# Mutating a minibinder against 3-hydroxyacyl-ACP dehydratase

The target was 3-hydroxyacyl-ACP dehydratase from Cytophagales.

Target sequence: MLRNDLYTLDTIEDNEGIITAKILLNENHSIFDGHFPEQPVLPGVCTLEILKELIQDSMNRSFVLEEANNIKFLSLVDPRKSPGMTFEFKYEEVEGKLKVSASAKVDDDIVSFKIKGVFA

Starting binder: MTEEEVEEVYEKLKKFLKKLEKLTDFKVTYISEPKEKKDENGNIYYKVEFSLTNSKGLTLYFDFYFSDKYYLIVLKGSDGYVFFFIPKYQ

Structure prediction before any mutation:
């Protein structure tokens, strides 16, 4: 559980099936001590875990990423320079699984992450 | 980089991966020793290959490149290749 440890949730809204969640990274989290000593960088796997937790909050169900057809880490996220992130995602439930299309931005501007995948 | 410096970076990578295992659903399923490489200009760098697998069996494959000038992690996989370049300060 990264919620209230690596990040806090500021707002989450559903606007016509597109969920938008704004979070604040904990720039002092110990995961950044080794990733990387000269410059903190949010690990891409942590971004995936944050997305999973946001989906679980939105659906009030537990999920795990089962398939990832298109994962892109498009820019570096430095939590000490820009700790605010905005996640946007939408999903379609098919046979008990969620087909998810999601992205994340730093400072509501720079796209840092995109994924198309299946959560189950 | 000296052998001691390479070992220090490698040990830091392993420590980081152990923290990542505690924080996420992913576990380290493979990690190589550092291998020395040369780029086309003769600059020396090092490569570590590692993989992470979650509870559904999804495996993500990474190449970690490093030198005295930079760190670079590349996610290997399907059409969505992504790599980070993290310059080291001077």
């Amino acid at each position: 559980m990264l919620r209230n440890d690596l990040y806090t949730l500021d707002t989450i809204e559903d606007n016509e099936g597109i969920i938008t969640a704004k979070i604040l990274l904990n720039e002092n989290h110990s995961i950044f001590d080794g990733h990387f000593p000269e410059q903190p960088v949010l690990p891409g796997v942590c971004t995936l875990e944050i997305l999973k937790e946001l989906i679980q909050d939105s659906m009030n169900r537990s999920f795990v990423l089962e398939e990832a057809n298109n994962i892109k880490f498009l820019s570096l996220v430095d939590p000490r320079k820009s700790p605010g992130m905005t996640f946007e995602f939408k999903y379609e439930e098919v046979e008990g699984k969620l087909k998810v299309s999601a992205s994340a931005k730093v400072d509501d501007d720079i796209v840092s992450f995109k994924i198309k995948g299946v959560f189950a | 980089m000296t052998e001691e410096e390479v070992e220090e970076v490698y040990e830091k990578l392993k420590k980081f991966l152990k923290k990542l295992e505690k924080l996420t659903d992913f576990k380290v399923t493979y990690i190589s020793e550092p291998k020395e490489k040369k780029d086309e200009n003769g600059n020396i760098y090092y490569k570590v290959e590692f993989s992470l697998t979650n509870s559904k069996g999804l495996t993500l494959y990474f190449d970690f490149y490093f030198s005295d000038k930079y760190y670079l992690i590349v996610l290997k996989g399907s059409d969505g290749y992504v790599f980070f370049f993290i310059p080291k300060y001077q």

None of these binders was made or tested, so every structure and binding effect below is a prediction.

1. D79G and G80F: predicted binding held steady versus the starting binder. G79 gave up the aspartate's faint contact with target N69, while F80 put a ring against target N70 and I71. The added packing brought no clear benefit, and the starting binder remained the current lead.

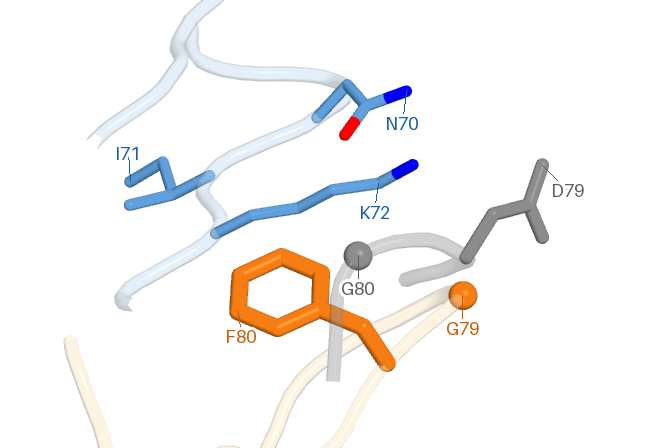
G80F and D79G by target N70, I71 and K72, with old side chains gray, new ones orange and target residues blue. In every panel, a dashed line is a polar contact in that particular model; some don't hold up in repeat predictions, and the text doesn't count them.

2. Next came K56F with V82A, and modelled binding held. F56 kept target E66 but lost V64 and A120, and the smaller A82 kept target F73 but lost K72. A new hydrogen bond from the binder's D25 backbone to target E49 may have helped compensate. Neither mutation was kept.

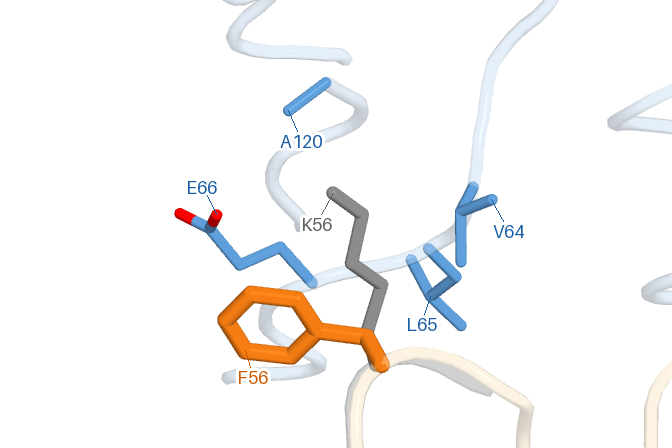
K56F with target V64, L65, E66 and A120.

3. For the L20W, T24Y and Y71E variant, predicted binding strength shrank sharply. W20 traded target V45 for I31 and P43, Y24 added target C46, and the binder shifted, perhaps to accommodate the larger rings. E71 lost the tyrosine's packing on target F36 and its hydrogen bond to E38, a poor partner for another acid. The lead stayed.

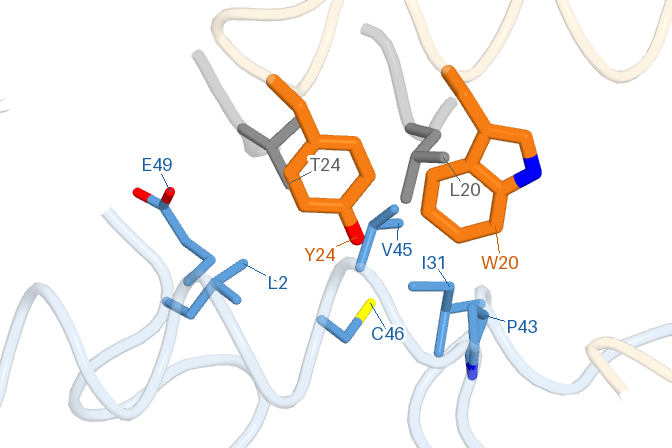
T24Y and L20W with target I31, P43, V45, C46 and E49.

4. The D79G, G80F and F84Q variant looked like a better binder than the current lead in the model. Q84 packed on target L76 where the phenylalanine had met F73, and neither G79 nor F80 held a steady contact. Since that pair had been neutral in variant 1, F84Q appeared to make the difference in their company, though the contacts did not show why. All three were carried forward.

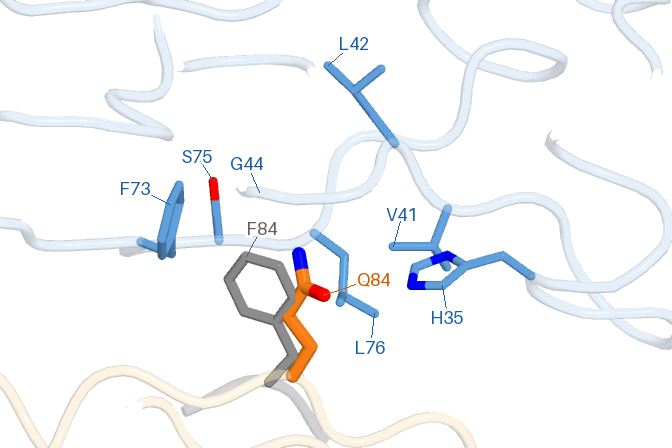
F84Q among target residues including F73, S75 and L76.

5. Introduced into the current lead, L58N, L75F and V82I produced a predicted loss in binding. Leucine 58 had packed on target L65 and E66, whereas the shorter, polar asparagine only grazed that strand. F75 and I82 kept their predecessors' partners, so lost hydrophobic packing at 58 was a plausible cause. The variant was dropped.

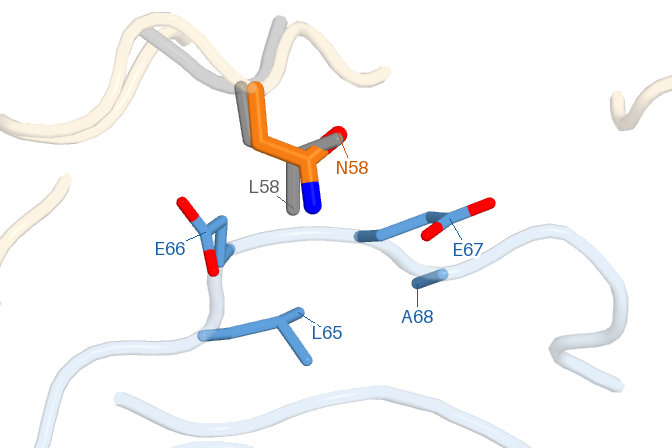
N58 replacing leucine beside target L65, E66, E67 and A68.

6. Versus the current lead, the K12R, D25S and F85K variant was predicted to be the stronger binder. D25 had sat near target E49, acid beside acid, while S25 hydrogen-bonded to it through both backbone and side chain. R12 packed on target G34 and P37, which the lysine had scarcely reached, and position 85 stayed peripheral. Either improved site could have helped, and this became the current lead.

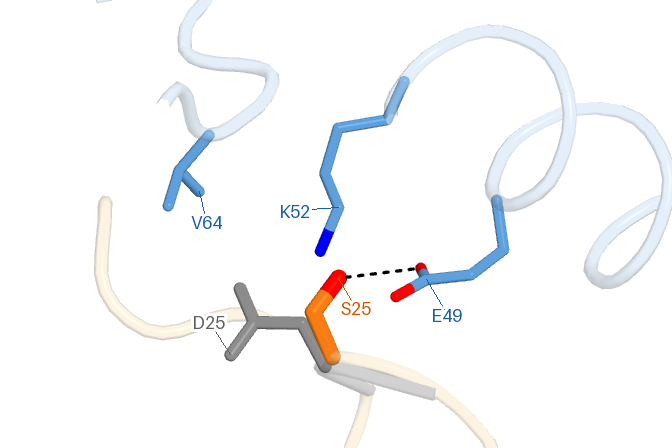
D25S with target E49, K52 and V64.

7. T24H and K56F: computed binding deteriorated versus the current lead. H24 kept the threonine's partners, target V45 and E49, but F56 again lost target V64, as did the binder's N54. K56F had been tolerated in variant 2, which cast some suspicion on the bulkier histidine, although the background had changed too. Both were discarded.

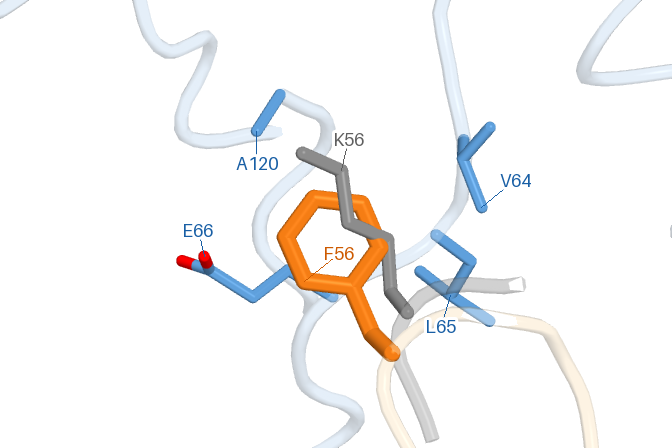
K56F beside target V64, L65, E66 and A120.

8. With V9D, L20I and P87E, expected binding held. I20 packed on target I31 and V45 where the leucine had made only light contacts, but the binder's L23 lost target H29 and I31, so packing seemed merely redistributed. Position 9 stayed out of contact and 87 remained marginal. The lead was unchanged.

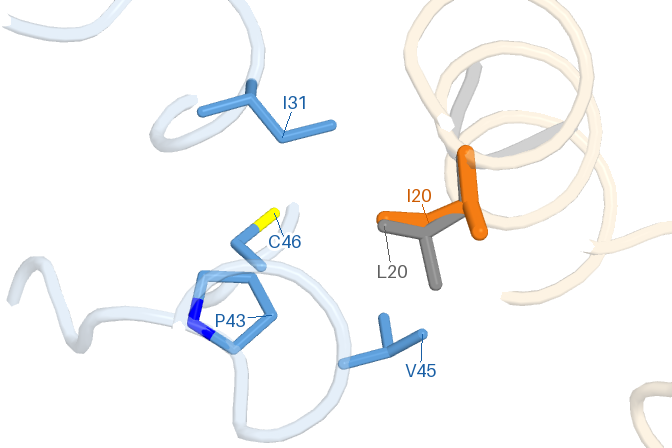
L20I with target I31, P43, V45 and C46.

9. For the Y61N and V82G variant, modelled binding strength grew. Position 61 had no steady target contact in either form, and 82 only brushed target F73. The gains came elsewhere, as binder F26, F62 and F80 met target L48, F73 and I71 respectively. Removing the valine may have let the surfaces settle together, though neither mutation was tested alone. This became the current lead.

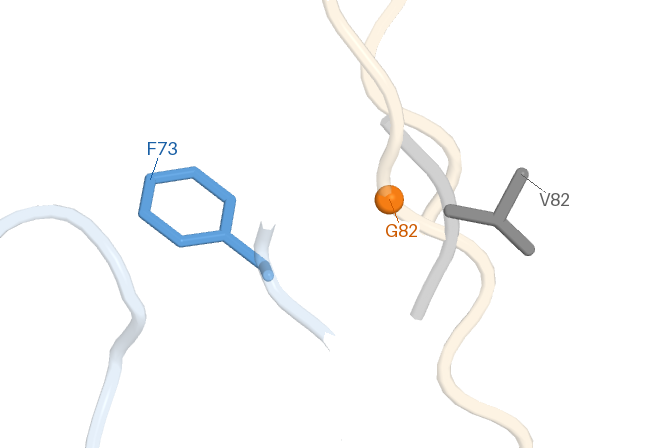
V82G next to target F73.

10. The L20F, T24I and Y71F variant looked like a worse binder in the prediction. F20 spread over target I31, P43, V45 and C46, but binder F16 and K19 lost some of their own packing there, suggesting crowding. I24 still met target E49. F71 kept its packing but lacked the hydroxyl that had bonded to target E38. None was retained.

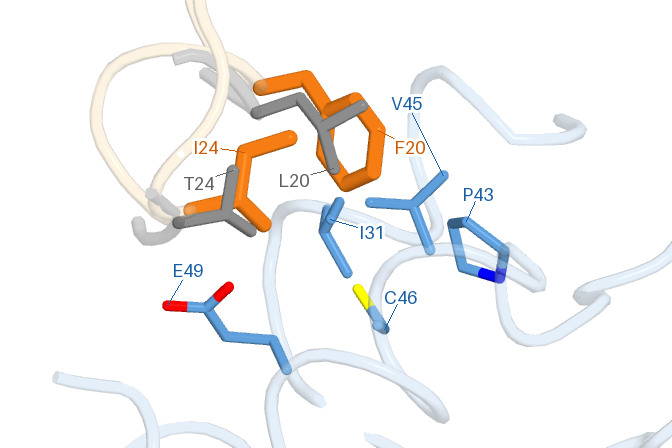
L20F and T24I with target I31, P43, V45, C46 and E49.

11. Introduced into the current lead, K56E, F80Y and K88E produced a large predicted loss in binding. E56 placed a negative charge close to target E66, and E88 lost the lysine's contact with target E38, so both reversals probably clashed with acidic surface. Y80 gained a backbone hydrogen bond with target F73 but gave up packing on A68, N70 and I71. The lead stood.

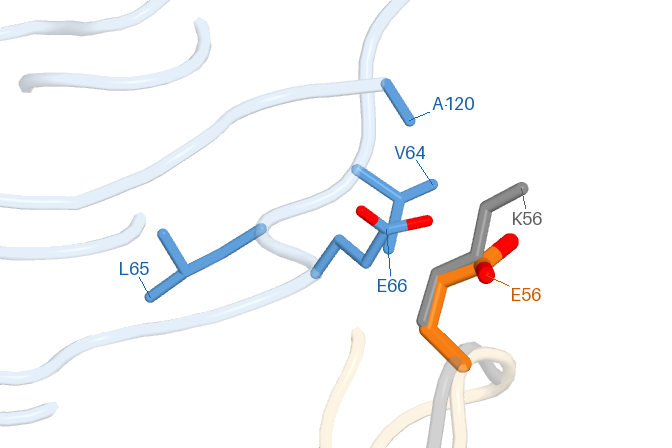
K56E with target V64, L65, E66 and A120.

12. Versus the current lead, the F16Y, L58F and I86V variant was probably an equally good binder. Y16 added target G34, and F58 extended from target L65 along to A68 and I71. The shorter V86 kept target F36 but lost V41 and L76, possibly cancelling those gains. The mutations were not adopted.

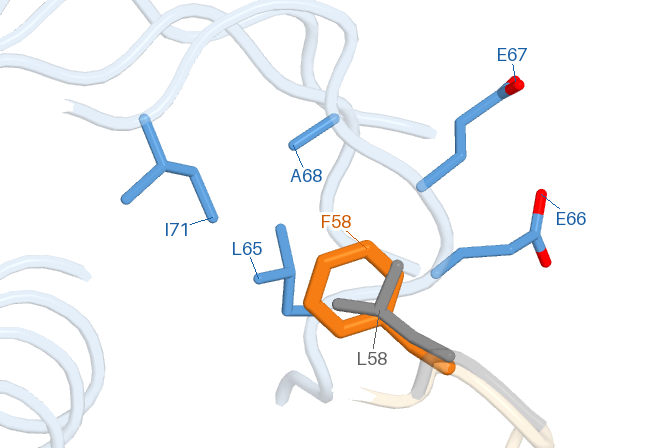
L58F along target L65, E66, E67, A68 and I71.

13. Y81G, Q84S and K88I: predicted binding deteriorated. Y81 had packed on target L74 and made backbone hydrogen bonds with target I71 and F73, pairing the strands. Glycine lost all of this, perhaps because its flexibility suits a strand poorly. S84 and I88 also retreated from target L76 and E38, and the variant was set aside.

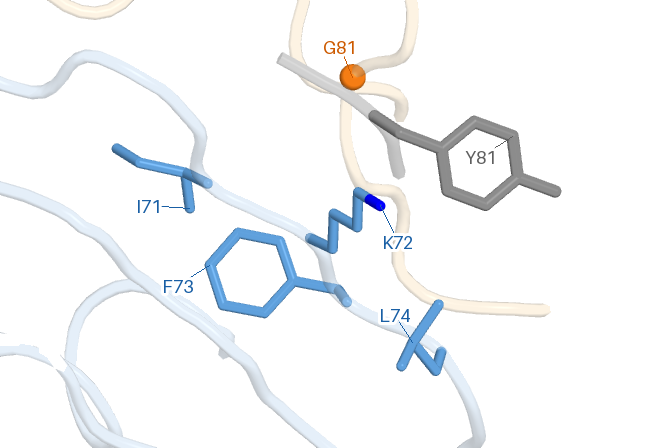
Y81G by target I71, K72, F73 and L74.

14. The next mutations were L60M, I73V and L75Y, and computed binding worsened. M60 gained packing on target V45 and F73, and Y75 hydrogen-bonded to the target's G44 backbone but lost I71. The shorter V73 largely let go of target H35 and F36. The new contacts apparently could not repay the lost packing, so the lead stayed.

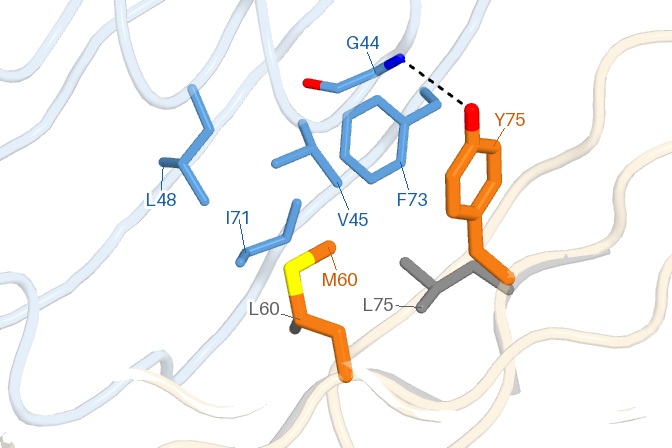
L75Y and L60M with target G44, V45, L48, I71 and F73.

15. For the I44P, N61Y and Y71A variant, predicted binding strength fell steeply. A71 still touched target F36 but lost both packing and hydrogen bonding with E38. Positions 44 and 61 made no steady target contact, though proline could have disturbed the binder's strand, and N61Y undid part of variant 9. All three were rejected.

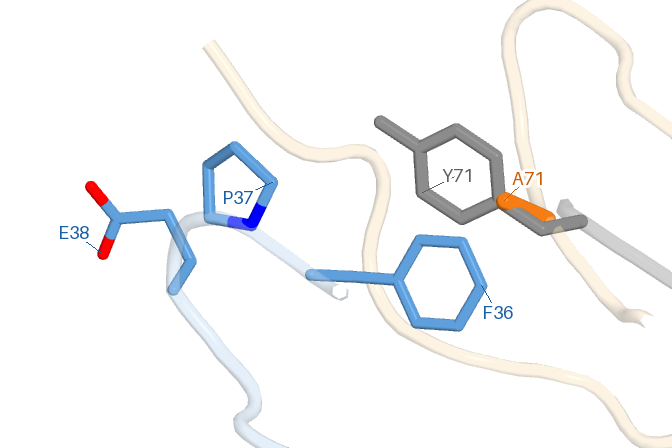
Y71A facing target F36, P37 and E38.

16. The L20A, I86F and K88I variant looked like a weaker binder in the model. A20 was too short to maintain the leucine's packing on target V45. F86 kept target F36, V41 and L76, while I88 stayed against target E38 without a complementary charge. The binder's F62 also lost target V45 and F73, pointing to a looser hydrophobic patch. The lead was retained.

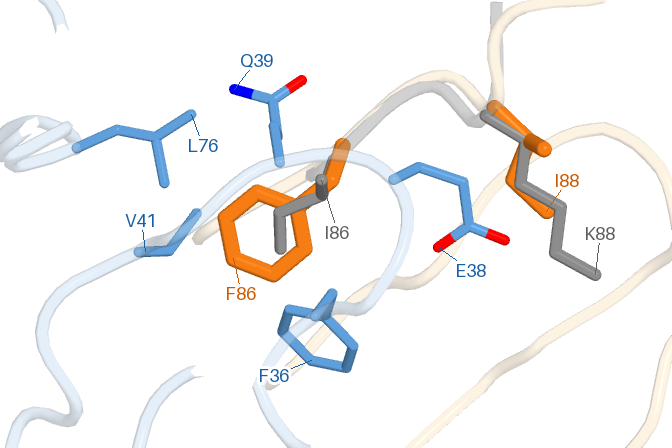
I86F and K88I with target F36, E38, Q39, V41 and L76.

17. Introduced into the current lead, L52E, L58I and K85R produced no net change in predicted binding. E52 largely lost target V45, while I58 extended from target L65 to E66 and E67, perhaps balancing that loss. R85, like the lysine, only skimmed target L76. These mutations were not kept.

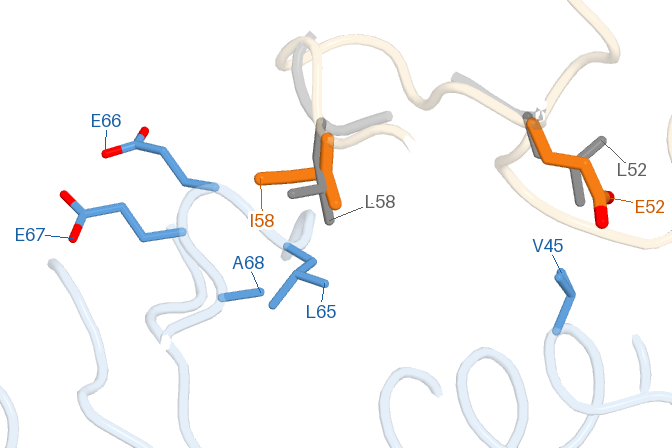
L58I and L52E with target V45, L65, E66, E67 and A68.

The best design overall was variant 9, carrying K12R, D25S, Y61N, D79G, G80F, V82G, F84Q and F85K. It was predicted to bind far better than the starting binder, with a confidently modelled interface.

Final binder: MTEEEVEEVYERLKKFLKKLEKLTSFKVTYISEPKEKKDENGNIYYKVEFSLTNSKGLTLNFDFYFSDKYYLIVLKGSGFYGFQKIPKYQ

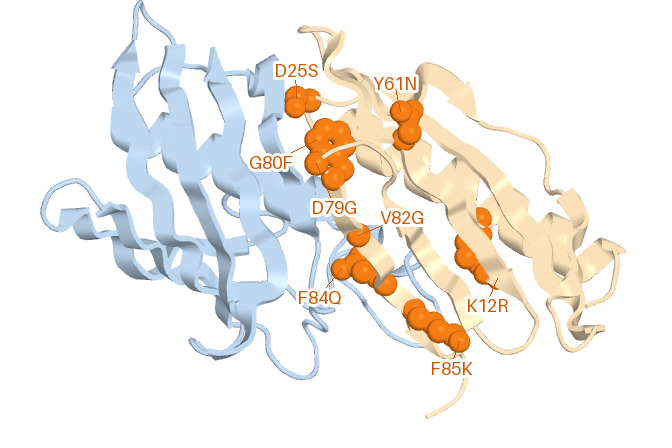
The final complex, with the target pale blue, the binder pale orange and side chains that differ from the start as orange spheres.

Because mutations came in groups, the lessons are inferences. The predictions favored hydrophobic cover for the target's I31, V45 and F73, supplied by binder F16, L20, L23, F26, F62 and L75. Leucine or isoleucine suited position 20, whereas variants with rings or alanine there fared worse, as did all that replaced T24 or L75. Binder I73 and I86 covered target F36, and position 58 accepted several hydrophobic side chains against target L65.

Along the target's I71 to L76 stretch, the predictions favored strand pairing through binder Y81, supported by F80, with a small residue at 82 and glutamine at 84. The target's acids were best met by hydrogen-bond donors and positive charges: S25 at E49, K56 at E66, and Y71 and K88 at E38. The changes to avoid were acids facing those glutamates, glycine at 81 and loss of Y71, whose ring and hydroxyl both seemed to matter.